# Changes to a minibinder against an ABC-type transport auxiliary lipoprotein

The target is a bacterial protein containing an ABC-type transport auxiliary lipoprotein component domain.

Target sequence: MRIILFSLLLVLAGCSSQPQVTTYFLGKAPQATSETRATSHLRQCQWRLAGVEMADFLAGNGLVYQVSNHELAIARQHLWAGDITEQIKVKMVSLLANECPREASVNIPAQQPLTLTLSFNEFHGRYSGDALIGGHWRISKTSGEQVLQADFHYDVPLTSDGYPALVESLSLGLEKLARDIDAGIASLNLTSEQSLASTR

Starting minibinder: MRYRLEFFDDERGRRAEATIDAEDAREAVLRFLERQGILRRGRDSYQVQSFIDDAIYASVRVNGRFYRFRLEEEQ

Here is the predicted structure of the unmutated complex.
Amino acid sequence: MRIILFSLLLVLAGCSSQPQVTTYFLGKAPQATSETRATSHLRQCQWRLAGVEMADFLAGNGLVYQVSNHELAIARQHLWAGDITEQIKVKMVSLLANECPREASVNIPAQQPLTLTLSFNEFHGRYSGDALIGGHWRISKTSGEQVLQADFHYDVPLTSDGYPALVESLSLGLEKLARDIDAGIASLNLTSEQSLASTR
Amino acid sequence: MRYRLEFFDDERGRRAEATIDAEDAREAVLRFLERQGILRRGRDSYQVQSFIDDAIYASVRVNGRFYRFRLEEEQ
Repeated sequence: MRIILFSLLLVLAGCSSQPQVTTYFLGKAPQATSETRATSHLRQCQWRLAGVEMADFLAGNGLVYQVSNHELAIARQHLWAGDITEQIKVKMVSLLANECPREASVNIPAQQPLTLTLSFNEFHGRYSGDALIGGHWRISKTSGEQVLQADFHYDVPLTSDGYPALVESLSLGLEKLARDIDAGIASLNLTSEQSLASTR
Repeated sequence: MRYRLEFFDDERGRRAEATIDAEDAREAVLRFLERQGILRRGRDSYQVQSFIDDAIYASVRVNGRFYRFRLEEEQ
């Protein structure tokens, strides 16, 4: 009887449930308005963000946390909503634009812009209740000559338990990074300068 | 390598000198800041920025506080 085989196959198909997966995104920083830019101390931004690199274990889909001195865990049910490297790039472009507003720059004469690159080797939670954001950034001329390099390490406490608080603290670490990059670039004083900041 | 460093805390008007053995200038300034009780690695946020001119110059921000250094390699 062929009917009994059909009924048996139908019964085997019905008993699967999947665990809930939560996805997270960093989002963009709010942009400064034109009116706000008109009232701030404006500085020409002579750089562009050329790239973001991440250590391989950070660049995957799962959120990362350190569970002990020598052990990392990659979450299976708490994932980045898309490529985390691209999300960081988008976030940093927005944050850096707020730090150094671009005033109607479409009419600025052609320049050899400085190139900013970012590299992350920390972008994860830690069992002690904090988020770690670390790596280095570099400013180079179009020729490839390095002008400035900085190494960074931010330790940002979580305000509560869980992955939403981790994402928030990681986002705060990127905000600190953007401010420190802007401050570092501002200290270059790229104009010829009779009162060069001496290190006396 | 052995570094002779000069330390400047402009906000508090403090200066110091030290000799530090380290792999590079970045590590030298971080070890100095640890010795001074200013930096606790694994707990504090920091950024180290450096450039080379007639000597190695470094700027370090630790939890928002700003410090400057001048370093030279010895021998």

All structures and outcomes here come from computer prediction, and none has been confirmed by experiment.

## Variant 1: D44L

With D44L, the binder comes out far behind the starting design in the prediction. D44 lies in a binder loop and only grazes target H153 and D155. With leucine there, the model cannot place the binder with confidence. So slight a contact does not explain the loss, though a large hydrophobic side chain may suit this loop poorly. The starting design remains the parent, the design on which the next change is made.

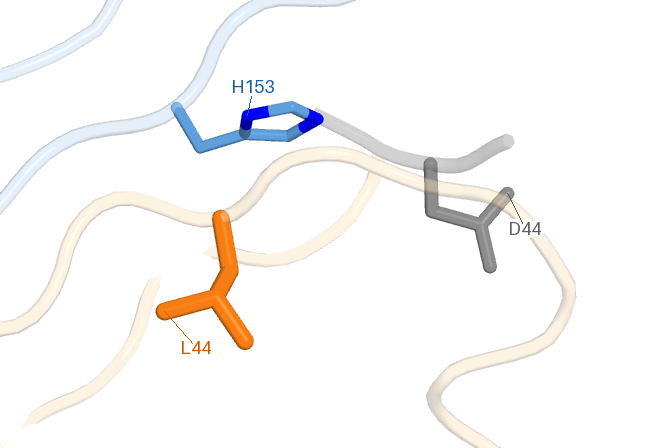
D44L near target H153, with the variant laid onto the parent's pose, the old side chain in gray, the new one in orange and the target in blue. Dashes in these pictures mark polar contacts in a single prediction; the text goes by what most predictions agree on, which may be fewer bonds.

## Variant 2: A25E

A25E makes a far better predicted binder. Position 25 is in the binder's first helix, and neither alanine nor glutamate holds a steady contact with the target. Elsewhere, binder V48 now packs against target D151, while binder R26 trades its packing on D151 for a salt bridge. The benefit may therefore be indirect, through how the helix sits. This variant becomes the parent.

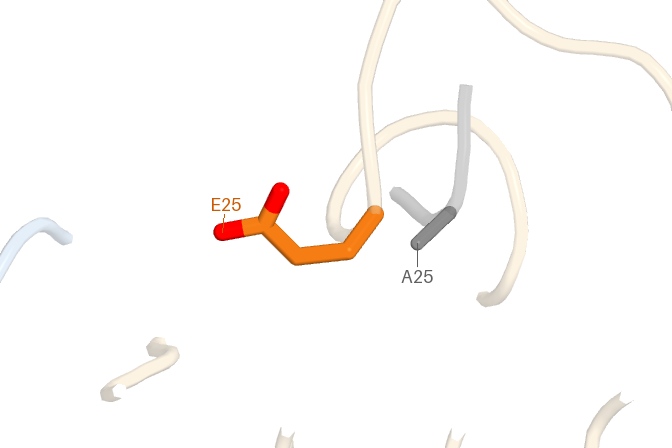
A25E, with no target residue close enough to be drawn.

## Variant 3: R26I

The R26I variant ranks about level with the parent. From the first helix, binder R26 packs on target Q149 and forms a salt bridge with D151. Isoleucine lies against both but has no charge to pair. Meanwhile, binder E25 gains a hydrogen bond to target Q149 and binder F51 meets target L148, while binder V48 stops packing on D151. The salt bridge appears replaceable, and the parent keeps arginine.

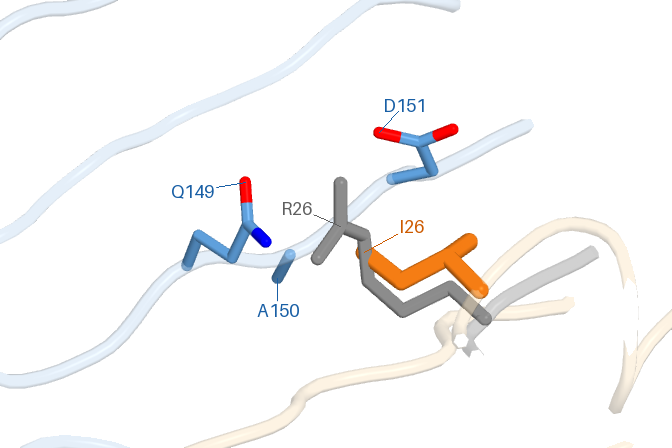
R26I beside target Q149, A150 and D151.

## Variant 4: R26K

Changing the same arginine to lysine, R26K, is predicted to tighten binding. Lysine keeps a positive charge near target D151 but only packs against it, without the salt bridge or the contact with target Q149. These contacts do not account for the gain. K26 is carried forward.

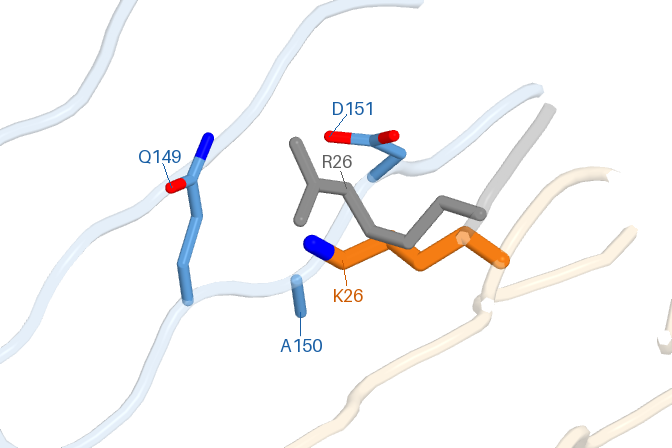
R26K beside target Q149, A150 and D151.

## Variant 5: K26R and Q47N

Together, K26R and Q47N come out ahead in the prediction. The restored arginine regains its salt bridge with target D151 and packs along Q149, A150 and D151.

Position 47 is on the binder's third strand, which pairs with a target strand through backbone hydrogen bonds. Glutamine there hydrogen-bonds to target W137 and the backbone of D180, and packs on W137, A150, F152 and D180. The shorter asparagine keeps just the bond to W137 and the packing on D180. Nearby, binder Y46 now packs on target F152 and binder F51 on target L148, while binder Q49 leaves target G184.

This design differs from variant 2 only by Q47N, and it outranks a design that had already beaten variant 2, so the comparison favors asparagine. A shorter amide may let the strands settle together more comfortably. Both changes enter the parent.

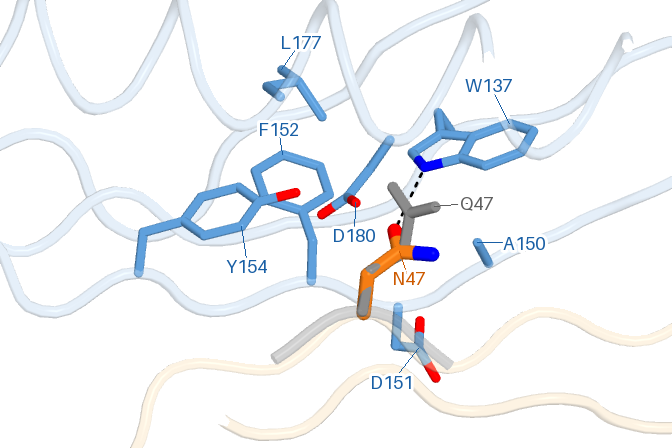
Q47N among target W137, A150, F152 and D180.

## Variant 6: V48S and Q49R

The pair V48S and Q49R ranks far lower. In the parent's third strand, V48 packs on target D151 and bonds to it backbone to backbone, while Q49 rests on target L148 and A150. The variant docks differently: S48 just brushes target D161, and R49 forms a salt bridge with D161 and bonds to the backbone of L158 and S160.

Serine favors strands less than valine does, and arginine may draw the binder toward another acidic site, but the two effects cannot be separated. Neither change is kept.

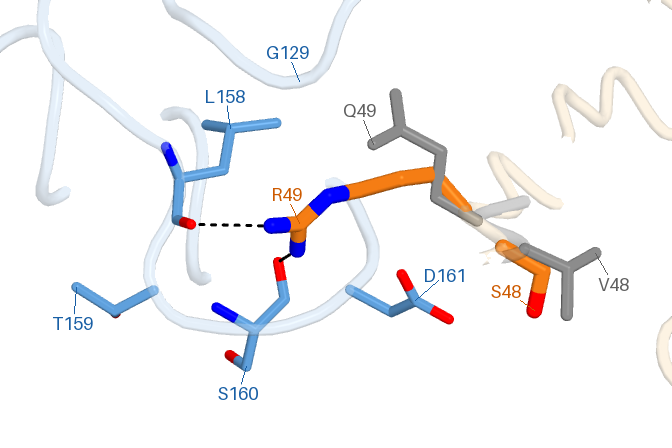
V48S and Q49R near target L158, S160 and D161, with the parent laid onto the new pose.

## Variant 7: V48I

V48I is predicted to bind much more weakly. Isoleucine preserves the backbone bond with target D151 but loses valine's packing on it. Binder R26 also loses its packing on target Q149 and A150, although binder Q49 gains a contact with target W137. Both side chains suit a strand, so the likelier problem is that the extra carbon disturbs a close fit. Valine stays.

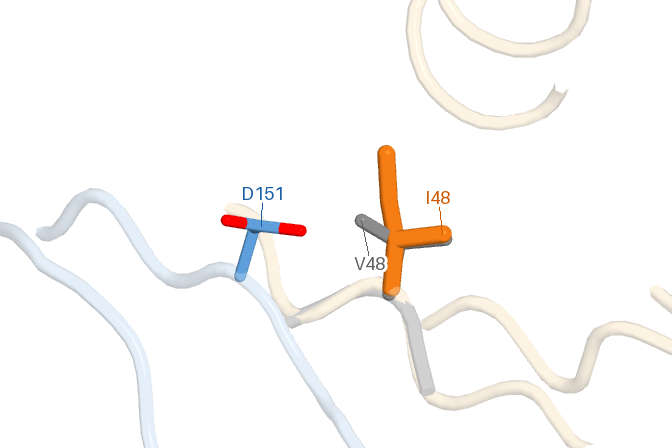
V48I beside target D151.

## Variant 8: E25D

E25D leaves the prediction essentially unchanged. Either acid on the binder's helix makes only glancing contact with target Q149, which fits a position where side-chain length matters little. The parent retains E25.

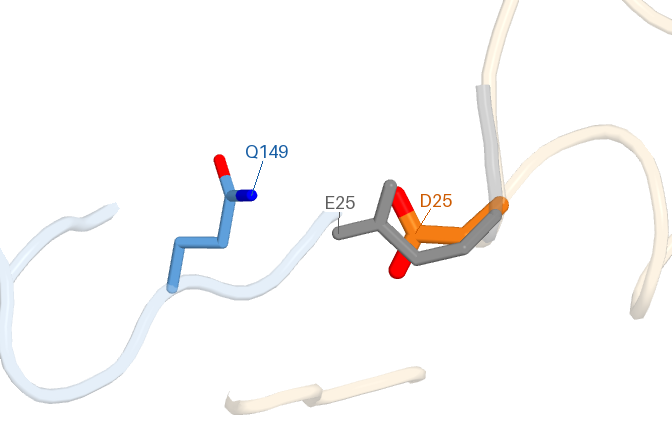
E25D near target Q149.

## Variant 9: S45Y

Replacing binder S45 with tyrosine, S45Y, gives a far poorer predicted binder. In the loop just before the third strand, serine packs on target Y154 and hydrogen-bonds to the backbone of D155. Tyrosine has no lasting contact, and the binder adopts another pose. A hydroxyl at the end of a bulky ring probably cannot stand in for one so close to the backbone. The change is dropped.

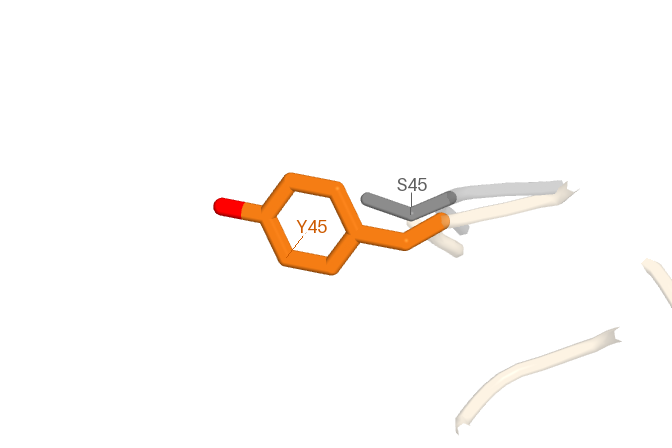
S45Y, with the parent laid onto the new pose and no target residue close enough to be drawn.

## Variant 10: V48I and S50N

Combining V48I with S50N puts the design far behind in the prediction. Binder V48 and S50 make backbone bonds with target D151 and Q149, respectively. In the variant the pose shifts, leaving I48 barely in reach of target D161 and N50 bonded to the backbone of target G162. V48I alone already ranks far lower, so this says little about S50N itself. The parent is unchanged.

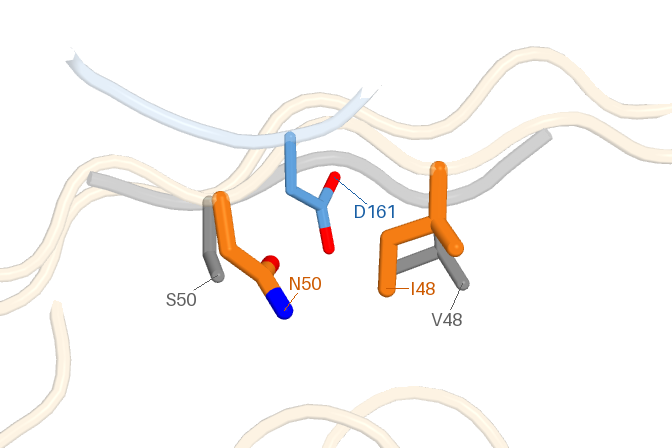
V48I and S50N near target D161, with the parent laid onto the new pose.

## Variant 11: G42E

The loop change G42E ranks far below the parent. Binder G42 makes a backbone hydrogen bond to target R126. Glutamate might seem a natural partner for that arginine, but it finds no stable contact and the binder docks differently. Its size or charge may unsettle the loop, which already carries the acidic D44. Glycine is retained.

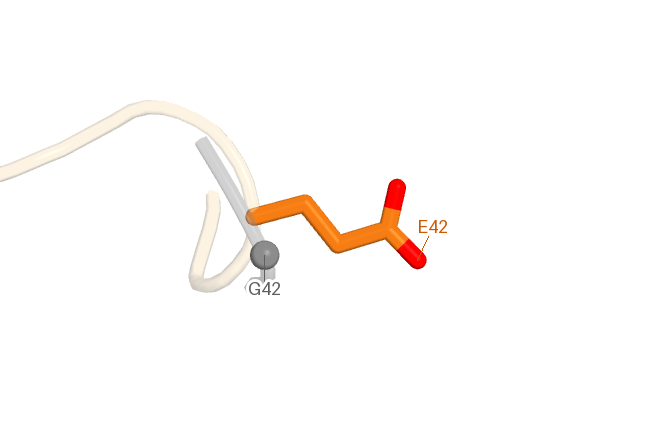
G42E, with the parent laid onto the new pose and no target residue close enough to be drawn.

## Variant 12: N47G

Predicted binding falls sharply with N47G. Without the side chain, the binder loses its hydrogen bond to target W137 and its packing on target D180, and it takes a different pose. Glycine also tends to destabilize strands. Since glutamine and asparagine both support the interface, an amide that reaches W137 seems valuable. N47 stays.

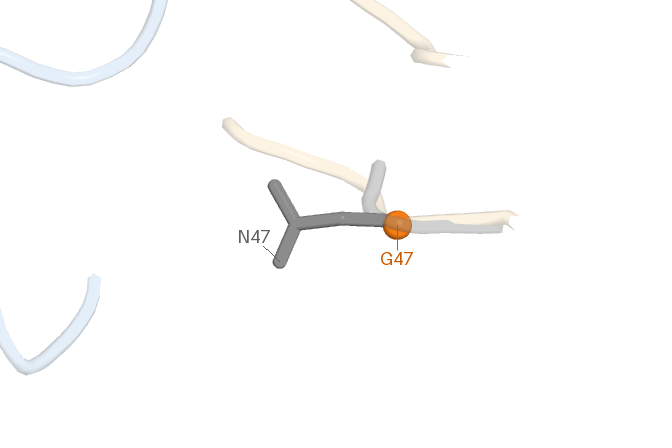
N47G, with the parent laid onto the new pose and no target residue close enough to be drawn.

## Variant 13: Y46F

Y46F removes only a hydroxyl, yet it comes out far behind in the prediction. On the third strand, binder Y46 packs on target F152 and H153 and pairs with the backbone of H153. Phenylalanine could in principle do the same, but the pose changes and it holds no steady contact. The parent's contacts show no specific role for the hydroxyl, so the cause is unclear. The parent keeps tyrosine.

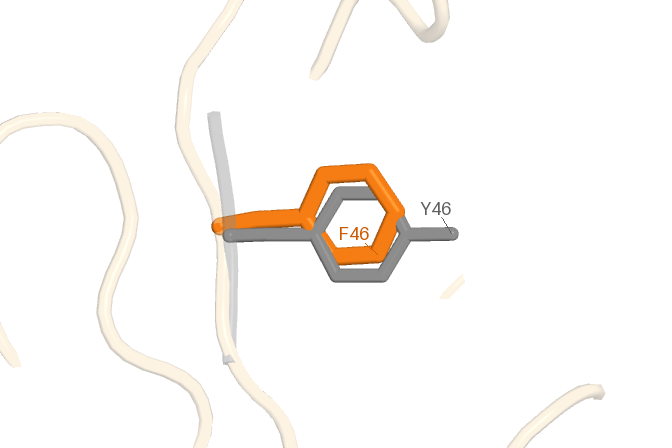
Y46F, with the parent laid onto the new pose and no target residue close enough to be drawn.

## Variant 14: R26L and R61I

With R26L and R61I, the design is a much poorer predicted binder. Binder R26 forms a salt bridge with target D151, and R61, on the binder's fourth strand, forms one with target D180. The hydrophobic replacements still pack on these aspartates but cannot balance their charges. New packing of binder N47 on target F152 and binder I52 on target Q146 does not compensate.

The earlier tolerance of isoleucine at 26 casts suspicion on R61I, but that was a different residue in a different parent, and neither change is tested alone. Both arginines remain.

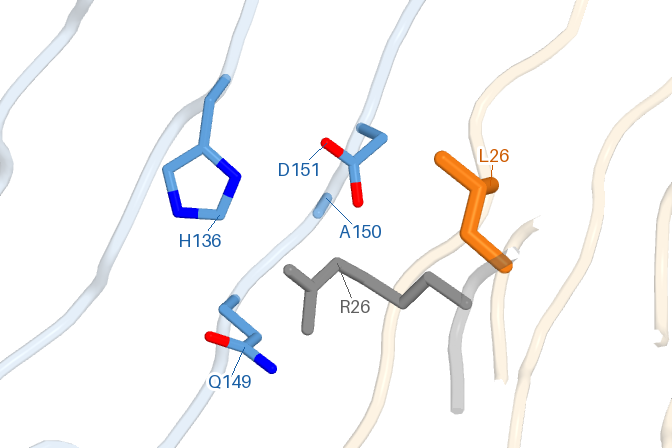
R26L near target H136, Q149, A150 and D151.

## Variant 15: G42S

G42S ranks about the same as the parent. Serine preserves the loop's backbone bond to target R126, although binder Y46 no longer packs on target F152. Set beside G42E, this suggests that the position accepts a small, neutral side chain. The change is not carried forward.

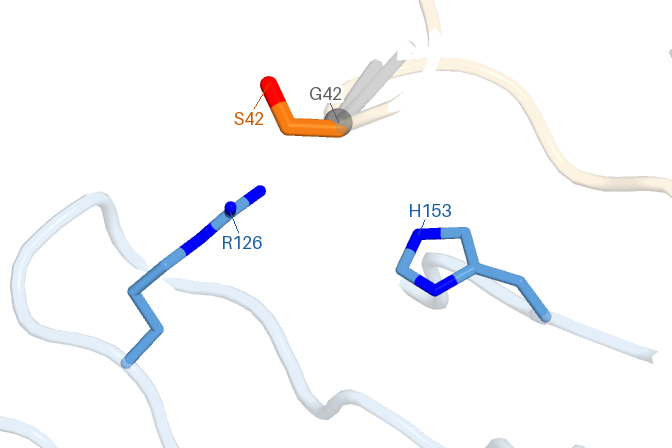
G42S near target R126 and H153.

## Variant 16: D44T

The prediction hardly moves with D44T. Like aspartate, threonine in this binder loop only skims target H153. The negative charge thus seems dispensable, and the contrast with leucine suggests a preference for small polar residues. The parent keeps D44.

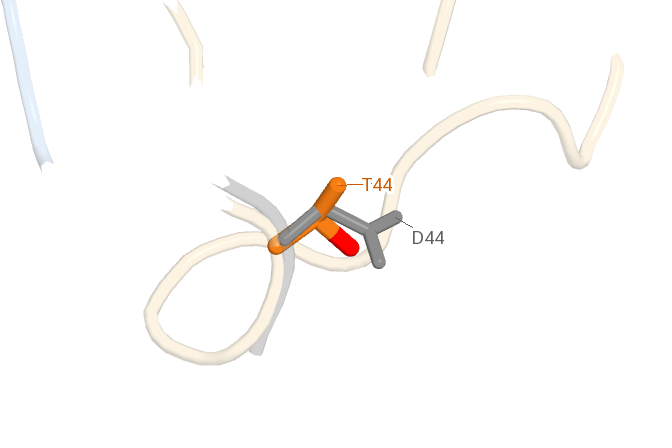
D44T, with no target residue close enough to be drawn.

## The best design

Variant 5 is the best design overall. It differs from the start by A25E and Q47N, ranks far higher, and has a confidently predicted interface.

Final sequence: MRYRLEFFDDERGRRAEATIDAEDEREAVLRFLERQGILRRGRDSYNVQSFIDDAIYASVRVNGRFYRFRLEEEQ

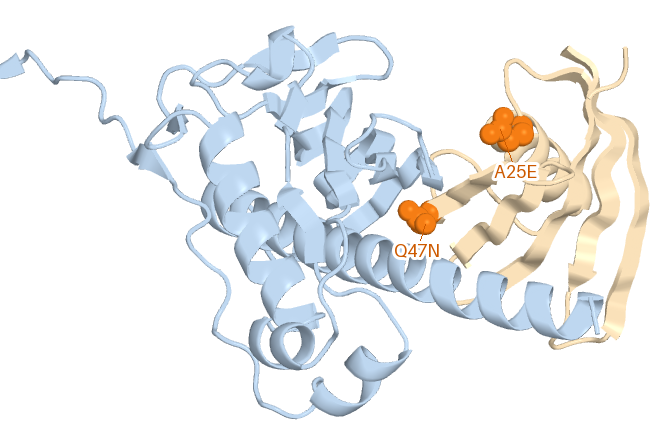
The whole final complex, with the target in pale blue, the binder in pale orange and the side chains that differ from the start as orange spheres.

## What this target wants from a binder

The predictions favor a binder strand that pairs with the target's own, with binder Y46, V48 and S50 bonded to the backbones of target H153, D151 and Q149. Along it they prefer tyrosine at 46, a short amide at 47 to reach target W137 and D180, and valine at 48. Binder Q49 and F51 add packing on target L148.

In the preceding binder loop, they favor glycine or serine at 42 for the backbone bond to target R126, a small polar residue at 44, and serine at 45 against target Y154 and D155. On the helix, either acid serves at 25 despite minimal contact. Binder R26 and R61 pair with target D151 and D180, although position 26 also accepts lysine or isoleucine alongside Q47.

The predictions argue against larger side chains such as glutamate at 42, leucine at 44 or tyrosine at 45, against glycine at 47, and against making both arginines hydrophobic at once. On the pairing strand, even changes as conservative as Y46F and V48I carry a large predicted cost.